Antibody Fv variants against a Chloroflexota Rieske domain-containing protein

The target was a Rieske domain-containing protein from Chloroflexota: MPFVKLGKVSDIPEGSGKMYEIEDRWISVFKVNGELKAIDDICSHAEAYLHEGELENYEIECNAHGARFDLRTGKVCSGPAVLPIDTFPVRIQKGSFEVDI

The starting Fv, numbered sequentially along its heavy (H:) and light (L:) chains, was: VH: QITLKESGPTLVKPTQTLTLTCTVSGFILTDSFIHWIRQPPGKALEWLGVILPNGKKLYNAAFMSRLTITKDNSKNQVVLTMNNMDPVDTATYYCARLSYGEHSSFYWGQGTLVTVSS VL: DIQMTQSPSSLSASVGDRVTITCKASQDISKYLAWYQQKPGKAPKLLIYDASNRATGVPDRFSGSGYGTDFTFTISSLQPEDIATYFCQQNRLYPATFGQGTKLEIK

Predicted structure:
């Protein structure tokens, strides 16, 4: 799958995430410790948006039922979710970033 | 306006396979959870399973050996297939979109009664 | 699986009465409990989500409370149009599970 340019690294404040729609897929990109991490935006437990949740280091907490996911691996850190979320490679090109979905 | 509608046979013989189609309108399946839930006459609702926006599925363990949920995002359709039907599977079958957040919104189809009888 | 035990199974009350229905979960479900109204031949209608939040358009006479395992649904002043079956649903863990319902009648 080719990398798709989504925006500038500066568009995403440290400790936050933004949602991007790519080919009918909802992706969120978070900035943590200067790194960009891309995941599916929709929680695997319930229909809720992870970019609106609470970020603590590399863990994102869904605001619907409190499920937590590791941004680096997509694994569930704490329930009630049972399914992991997808993660996507990110690369930085001259102050912009691209995501491979 | 968000709607969900179940369609398919209303009478099935024991051992046959049930196939129900949920047709949705007013939203897209690429951002929605679609649940299948049934209600035997006079009894509690039973959750059957869910298909996620990315196509991943979760099934109730009691049904998972004979249950399949699939979808076609371009046709706005979610399909339930349930093998080896038995008279105890007689129920009204619903598809539903359950959306959670600051203001949860739950949308149910009207339901379709499926009778399993010889 | 989480069992939902609802009581009473049926209830007869007069217009204007306060009606109370309870659900007990077999394990901790935090606030993640919904209350539905269902009339014969109709799909369930959401009244309360997250134990205590009224869904859009639901009258003030409907309320819910509770946390953990013990939950209460209340109609503060029963109206004739409230004749229905009421049931709870936990949605903390899959499979979602439902109370068996309380049939409410006007005497």
């Amino acid at each position: 799958m080719p990398f798709v340019k989504l925006g500038k690294v500066s568009d995403i404040p440290e400790g936050s995430g933004k949602m991007y729609e790519i080919e009918d897929r909802w992706i969120s990109v978070f900035k943590v410790n200067g790194e960009l991490k891309a995941i599916d935006d929709i929680c695997s437990h319930a229909e809720a948006y992870l970019h609106e949740g609470e970020l603590e280091n590399y863990e994102i907490e869904c605001n619907a039922h409190g499920a937590r996911f590791d941004l680096r691996t997509g694994k569930v850190c704490s329930g009630p979710a049972v399914l992991p979320i997808d993660t996507f490679p990110v690369r930085i090109q001259k102050g912009s970033f691209e995501v491979d979905i | 306006q968000i709607t969900l509608k179940e369609s398919g046979p209303t009478l099935v013989k024991p051992t046959q396979t049930l196939t129900l189609t949920c047709t949705v309108s007013g939203f897209i399946l690429t951002d929605s959870f679609i649940h299948w839930i049934r209600q035997p006459p006079g009894k509690a609702l039973e959750w059957l399973g869910v298909i996620l926006p990315n196509g991943k599925k979760l099934y109730n363990a009691a049904f998972m050996s004979r249950l399949t949920i699939t979808k076609d995002n371009s046709k706005n359709q979610v399909v339930l297939t349930m093998n080896n039907m038995d008279p105890v599977d007689t129920a009204t079958y619903y598809c539903a979109r359950l959306s959670y957040g600051e203001h949860s919104s739950f949308y149910w189809g009207q339901g379709t009664l499926v009778t399993v009888s010889s | 699986d989480i069992q939902m035990t609802q009581s009473p199974s049926s209830l007869s009350a007069s217009v204007g009465d306060r009606v109370t229905i309870t659900c007990k979960a077999s394990q901790d479900i935090s606030k993640y409990l919904a209350w539905y109204q269902q009339k014969p031949g109709k799909a369930p209608k959401l009244l309360i989500y997250d134990a205590s939040n009224r869904a859009t358009g639901v009258p003030d006479r409907f309320s819910g409370s509770g946390y953990g395992t013990d939950f209460t649904f209340t109609i503060s002043s029963l109206q004739p149009e409230d004749i229905a079956t009421y049931f709870c649903q936990q949605n903390r863990l899959y499979p979602a599970t439902f109370g068996q319902g309380t049939k409410l009648e006007i005497k």

All structures and binding outcomes here came from computational prediction, not from measurement.

Design 1 changed H:Ser32 to Glu in CDR-H1 and H:Leu98 to Trp in CDR-H3. Both original residues only grazed the target's Glu47. With these substitutions in place, the binder was predicted to fall far short of the starting Fv, which remained the template (the best design so far). It could not be placed reliably, so contacts offered no explanation, though added negative charge or bulk near Glu47 may have hurt.

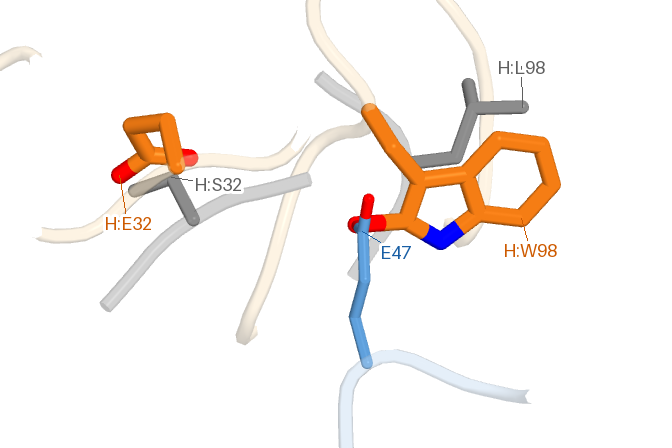
H:Leu98 to Trp and H:Ser32 to Glu near Glu47, with old side chains gray, new ones orange and target residues blue. Each close-up shows one of several predicted models, with close polar atoms joined by dashes; the description keeps to bonds found in a majority of the models.

Design 2 changed L:Arg92 to Leu and L:Leu93 to Tyr in CDR-L3. The arginine's backbone had hydrogen-bonded to target His45, and the leucine had rested on Pro80. Modeling suggested a large gain in affinity, and this became the template. L:Leu92 kept the bond and added contact with target His65 and Pro80, while L:Tyr93 lay against Pro80. Covering these rings with nonpolar surface probably helped.

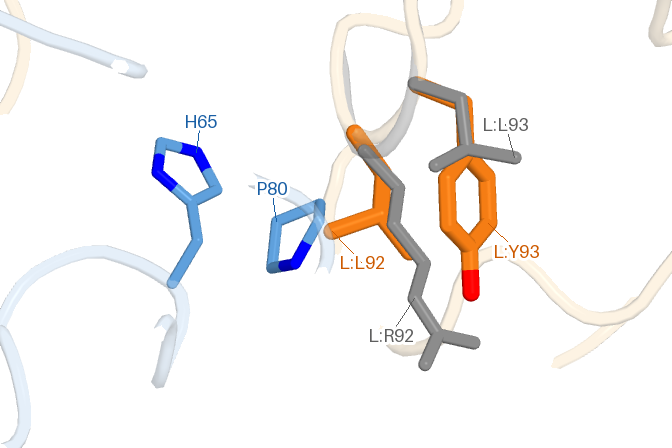
L:Arg92 to Leu and L:Leu93 to Tyr beside target His65 and Pro80.

Design 3 changed H:Pro53 to Phe and H:Lys56 to Tyr in CDR-H2, and L:Tyr32 to Phe in CDR-L1. On the target, the proline had touched Ile42, the lysine had bonded to Asp86 and the Pro84 backbone, and the tyrosine had met His65 and the Ala64 backbone. Relative to the template, the predicted association strengthened, and all three were carried forward. H:Phe53 covered Asp40 and Ile42, H:Tyr56 lay on Leu83 and Pro84 while hydrogen-bonding to Asp86, and L:Phe32 stayed on His65. Broader packing apparently outweighed a lost salt bridge and lost hydrogen bonds.

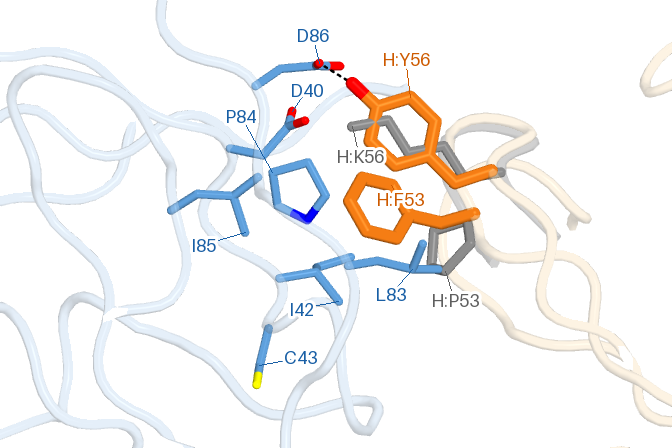
H:Lys56 to Tyr and H:Pro53 to Phe near target Asp40, Ile42, Pro84 and Asp86.

Design 4 changed H:Phe33 to Thr in CDR-H1, with H:Arg97 to Tyr and H:Tyr100 to Trp in CDR-H3. The old residues had, respectively, covered target Ser44 through Glu47, salt-bridged Glu47 and touched His65. Computed binding was far weaker. No reliable pose emerged, but removing both a central ring and a charge pair was a plausible cause.

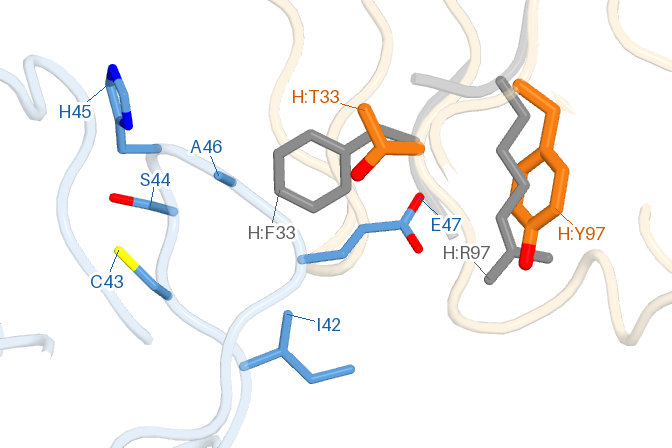
H:Phe33 to Thr and H:Arg97 to Tyr, overlaid on the template's pose beside target Ile42 through Glu47.

Design 5 changed H:Asp31 to Ser in CDR-H1 and L:Tyr93 to Arg, replacing residues that lay on target Trp26 and Pro80, respectively. In predicted binding, it was inferior to the template. The serine only brushed Ile42 and Glu47, and the arginine His45 and Pro80, suggesting that neither replaced the lost packing.

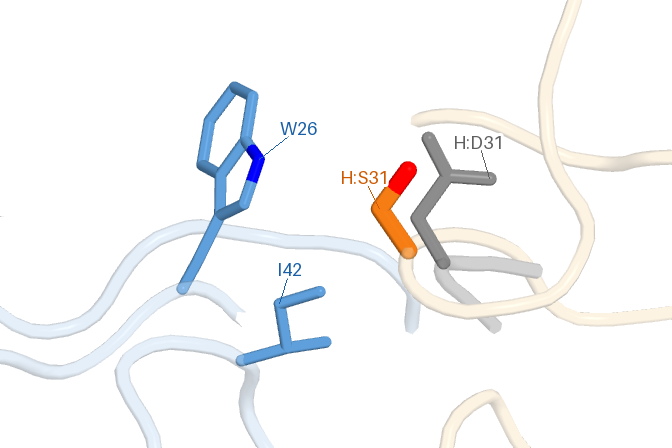
H:Asp31 to Ser near target Trp26 and Ile42.

Design 6 changed H:Phe33 to Thr, over target Ser44 through Glu47, and H:Leu52 to Ser in CDR-H2, where leucine had touched Ser44 and Leu83. If tested, it would be expected to come out far behind the template. Its placement was uncertain, but two small polar side chains probably left this target loop poorly covered.

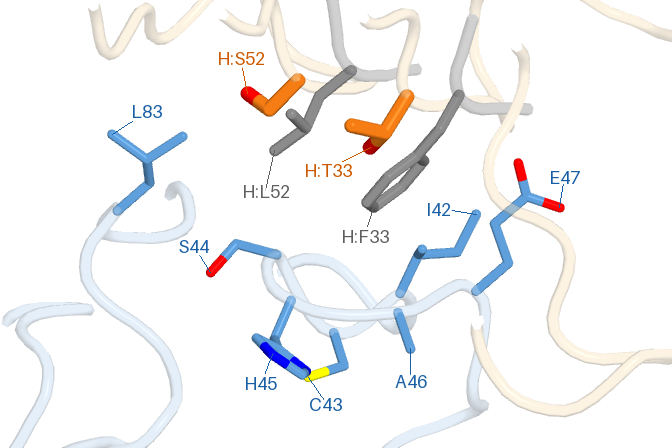
H:Phe33 to Thr and H:Leu52 to Ser near target Ile42 through Glu47 and Leu83.

Design 7 changed H:Asn54 to Asp in CDR-H2 and L:Tyr94 to Lys in CDR-L3. The asparagine had skirted target Arg25, Asp40 and Asp86, and the tyrosine had lain against His45, bonding to its backbone. With both in place, the modeled binder greatly underperformed the template. L:Lys94 kept only the hydrogen bond, H:Asp54 had no lasting contact, and H:Phe33 lost Ser44 and His45. Losing the ring may have loosened neighboring packing, and the target's aspartates may have repelled the new one.

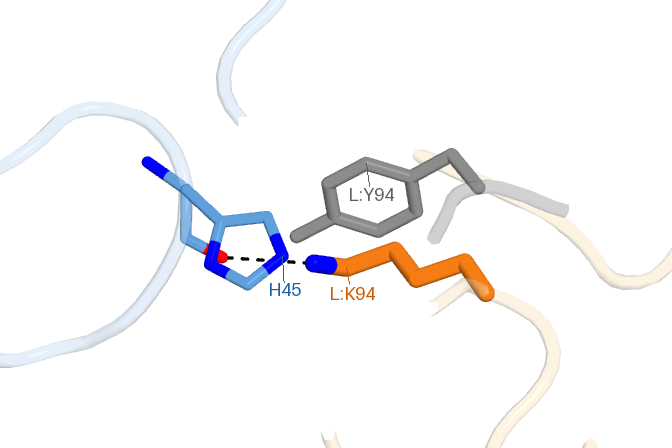
L:Tyr94 to Lys beside target His45.

Design 8 changed H:Phe53 to Tyr, over target Asp40 and Ile42, and L:Phe32 to Tyr, against His65. Modeling suggested a large loss of affinity. Both rings kept their packing, with new hydrogen bonds from H:Tyr53 to Asp40 and the Ile42 backbone, and from L:Tyr32 to the Ala64 backbone. These contacts did not explain the loss, although stripping water from the hydroxyls may have been costly.

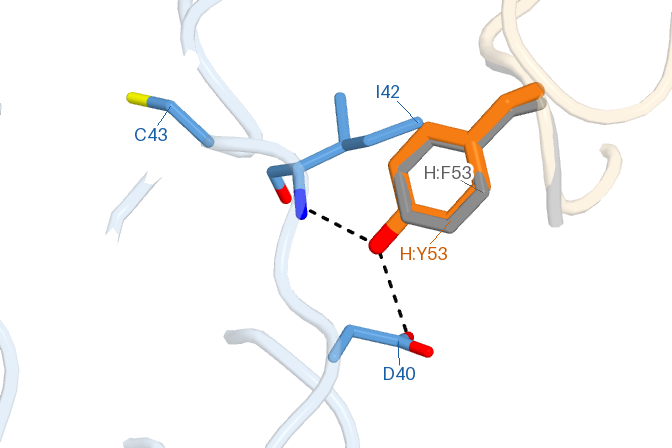
H:Phe53 to Tyr near target Asp40, Ile42 and Cys43.

Design 9 changed H:Leu58 to Asp in CDR-H2 and H:Arg97 to Tyr. The leucine had touched target Val82, and the arginine had paired with Glu47. Relative to the template, the predicted association weakened sharply. H:Asp58 scarcely reached Val82 and Leu83, H:Tyr97 touched and hydrogen-bonded to Glu47, and H:Phe33 lost its backbone bond to Glu47. A charge beside nonpolar residues and the missing salt bridge could both have contributed.

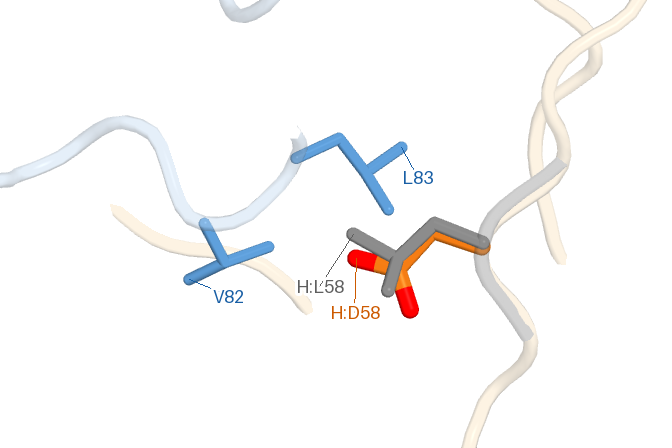
H:Leu58 to Asp near target Val82 and Leu83.

Design 10 changed H:Leu58 to Ile and H:Tyr100 to Phe, where the old residues had touched target Val82 and His65, respectively. Computed binding was weaker. H:Phe100 added contacts with Ala46, Glu47 and Ala64, but H:Ile58 made no stable contact and H:Tyr56 lost Pro84 and Asp86. The losses along CDR-H2 seemed to outweigh the gains.

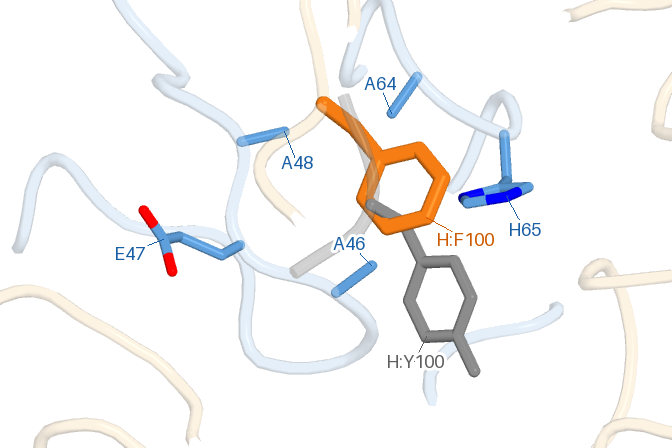
H:Tyr100 to Phe near target Ala46, Glu47, Ala64 and His65.

Design 11 changed H:Asp31 to Lys and, in CDR-L1, L:Ser30 to Arg. The aspartate had rested on target Trp26, while the serine had no regular partner. In predicted binding, it was superior to the template and replaced it. H:Lys31 lay on Trp26 and Ile42 and hydrogen-bonded to the Asp24 backbone, and L:Arg30 bonded to the His65 backbone. Long, positive side chains probably suited this acidic target and could reach its backbone carbonyls.

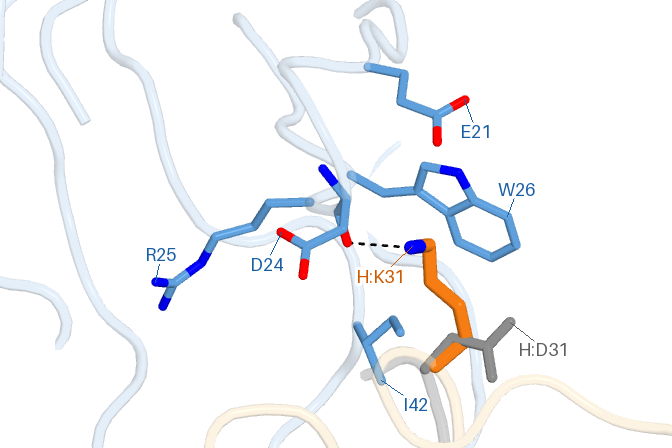
H:Asp31 to Lys near target Glu21, Asp24, Trp26 and Ile42.

Design 12 changed H:Lys31 to Ser and L:Arg30 to Thr. The lysine had engaged target Asp24, Trp26 and Ile42, and the arginine His65. If tested, it would be expected to trail the template. H:Ser31 only skimmed Ile42 and Glu47, and L:Thr30 held no persistent contact, so both were probably too short.

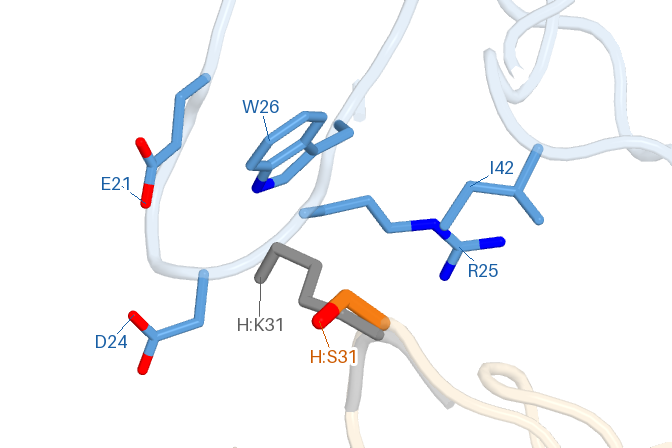
H:Lys31 to Ser near target Glu21, Asp24, Trp26 and Ile42.

Design 13 changed H:Leu52 to Ile, H:Ser99 to Thr in CDR-H3, and L:Phe32 to Met. The leucine had touched target Ser44 and Leu83, the serine Glu47, and the phenylalanine His65. With these in place, the binder was predicted to roughly match the template, which was kept. H:Ile52 and L:Met32 preserved their contacts, while H:Thr99 eased off Glu47. Similar nonpolar bulk apparently sufficed at H:52 and L:32.

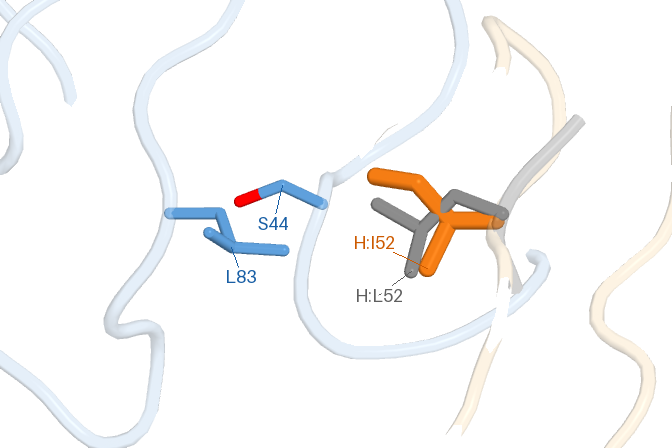
H:Leu52 to Ile near target Ser44 and Leu83.

Design 14 changed H:Ser99 to Thr, against target Glu47, and H:Tyr100 to Pro, where tyrosine had covered Ala46 and His65. Modeling suggested that the binder retained about the same affinity, and the template stayed. H:Thr99 touched Glu47, and H:Pro100 fitted against Ala46, Glu47, Ala64 and His65, implying that an aromatic ring was dispensable there.

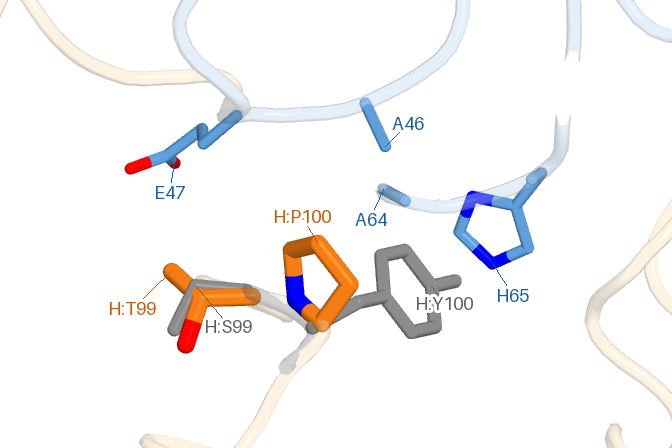
H:Tyr100 to Pro and H:Ser99 to Thr near target Ala46, Glu47, Ala64 and His65.

Design 15 changed H:Asn54 to Tyr, H:Arg97 to Asn and L:Tyr93 to Val. The old residues had, respectively, grazed target Arg25, Asp40 and Asp86, salt-bridged Glu47 and covered Pro80. Relative to the template, the predicted association weakened greatly. H:Tyr54 met Arg25 and Asp40 and bonded to the Trp26 backbone, but H:Asn97 offered Glu47 only a neutral hydrogen bond and L:Val93 lost Pro80. Those losses probably dominated.

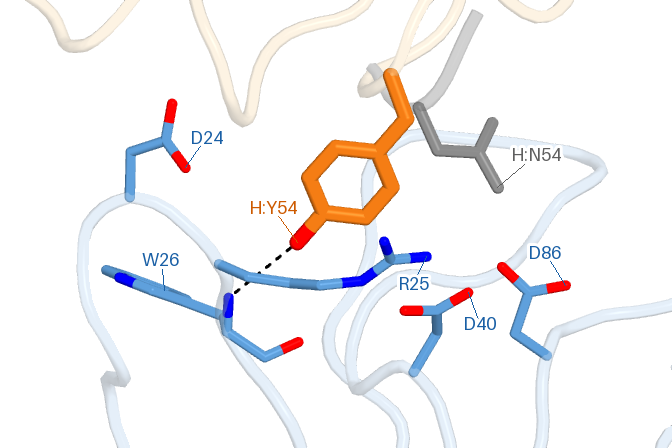
H:Asn54 to Tyr near target Arg25, Trp26 and Asp40.

The best overall was design 11, which included the substitutions of designs 2 and 3 and was predicted to bind far better than the starting Fv: VH: QITLKESGPTLVKPTQTLTLTCTVSGFILTKSFIHWIRQPPGKALEWLGVILFNGYKLYNAAFMSRLTITKDNSKNQVVLTMNNMDPVDTATYYCARLSYGEHSSFYWGQGTLVTVSS VL: DIQMTQSPSSLSASVGDRVTITCKASQDIRKFLAWYQQKPGKAPKLLIYDASNRATGVPDRFSGSGYGTDFTFTISSLQPEDIATYFCQQNLYYPATFGQGTKLEIK

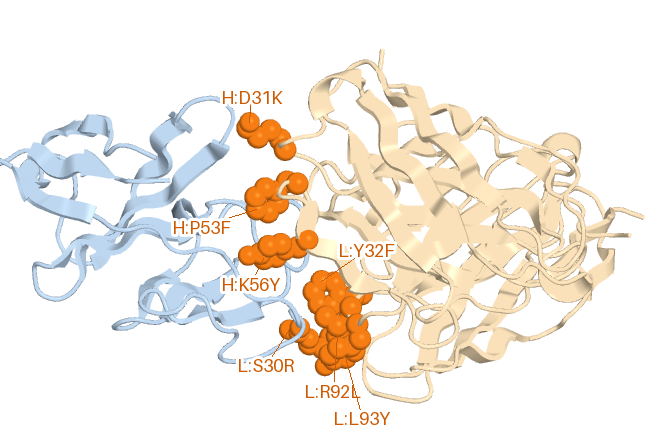
The final complex, with the target pale blue, the binder pale orange and side chains that differ from the start as orange spheres.

The predictions favored aromatic rings at H:33 and L:94 around target His45, and arginine at H:97 opposite Glu47. Around these, they favored Leu or Ile at H:52, Phe at H:53 over target Ile42, and H:Tyr56 and H:Leu58 along the loop from Val82 to Asp86. Target His65 and Pro80 were best served by L:Leu92, L:Tyr93 and Phe or Met at L:32. Long, positive residues suited H:31 and L:30, while H:99 tolerated Thr and H:100 tolerated Pro.

The predictions disfavored designs that removed the central rings, neutralized H:97, shortened H:31 or L:30, put Asp or Ile at H:58, or added hydroxyls at H:53 and L:32 together. Because substitutions always came in groups, each single-position preference remained an inference.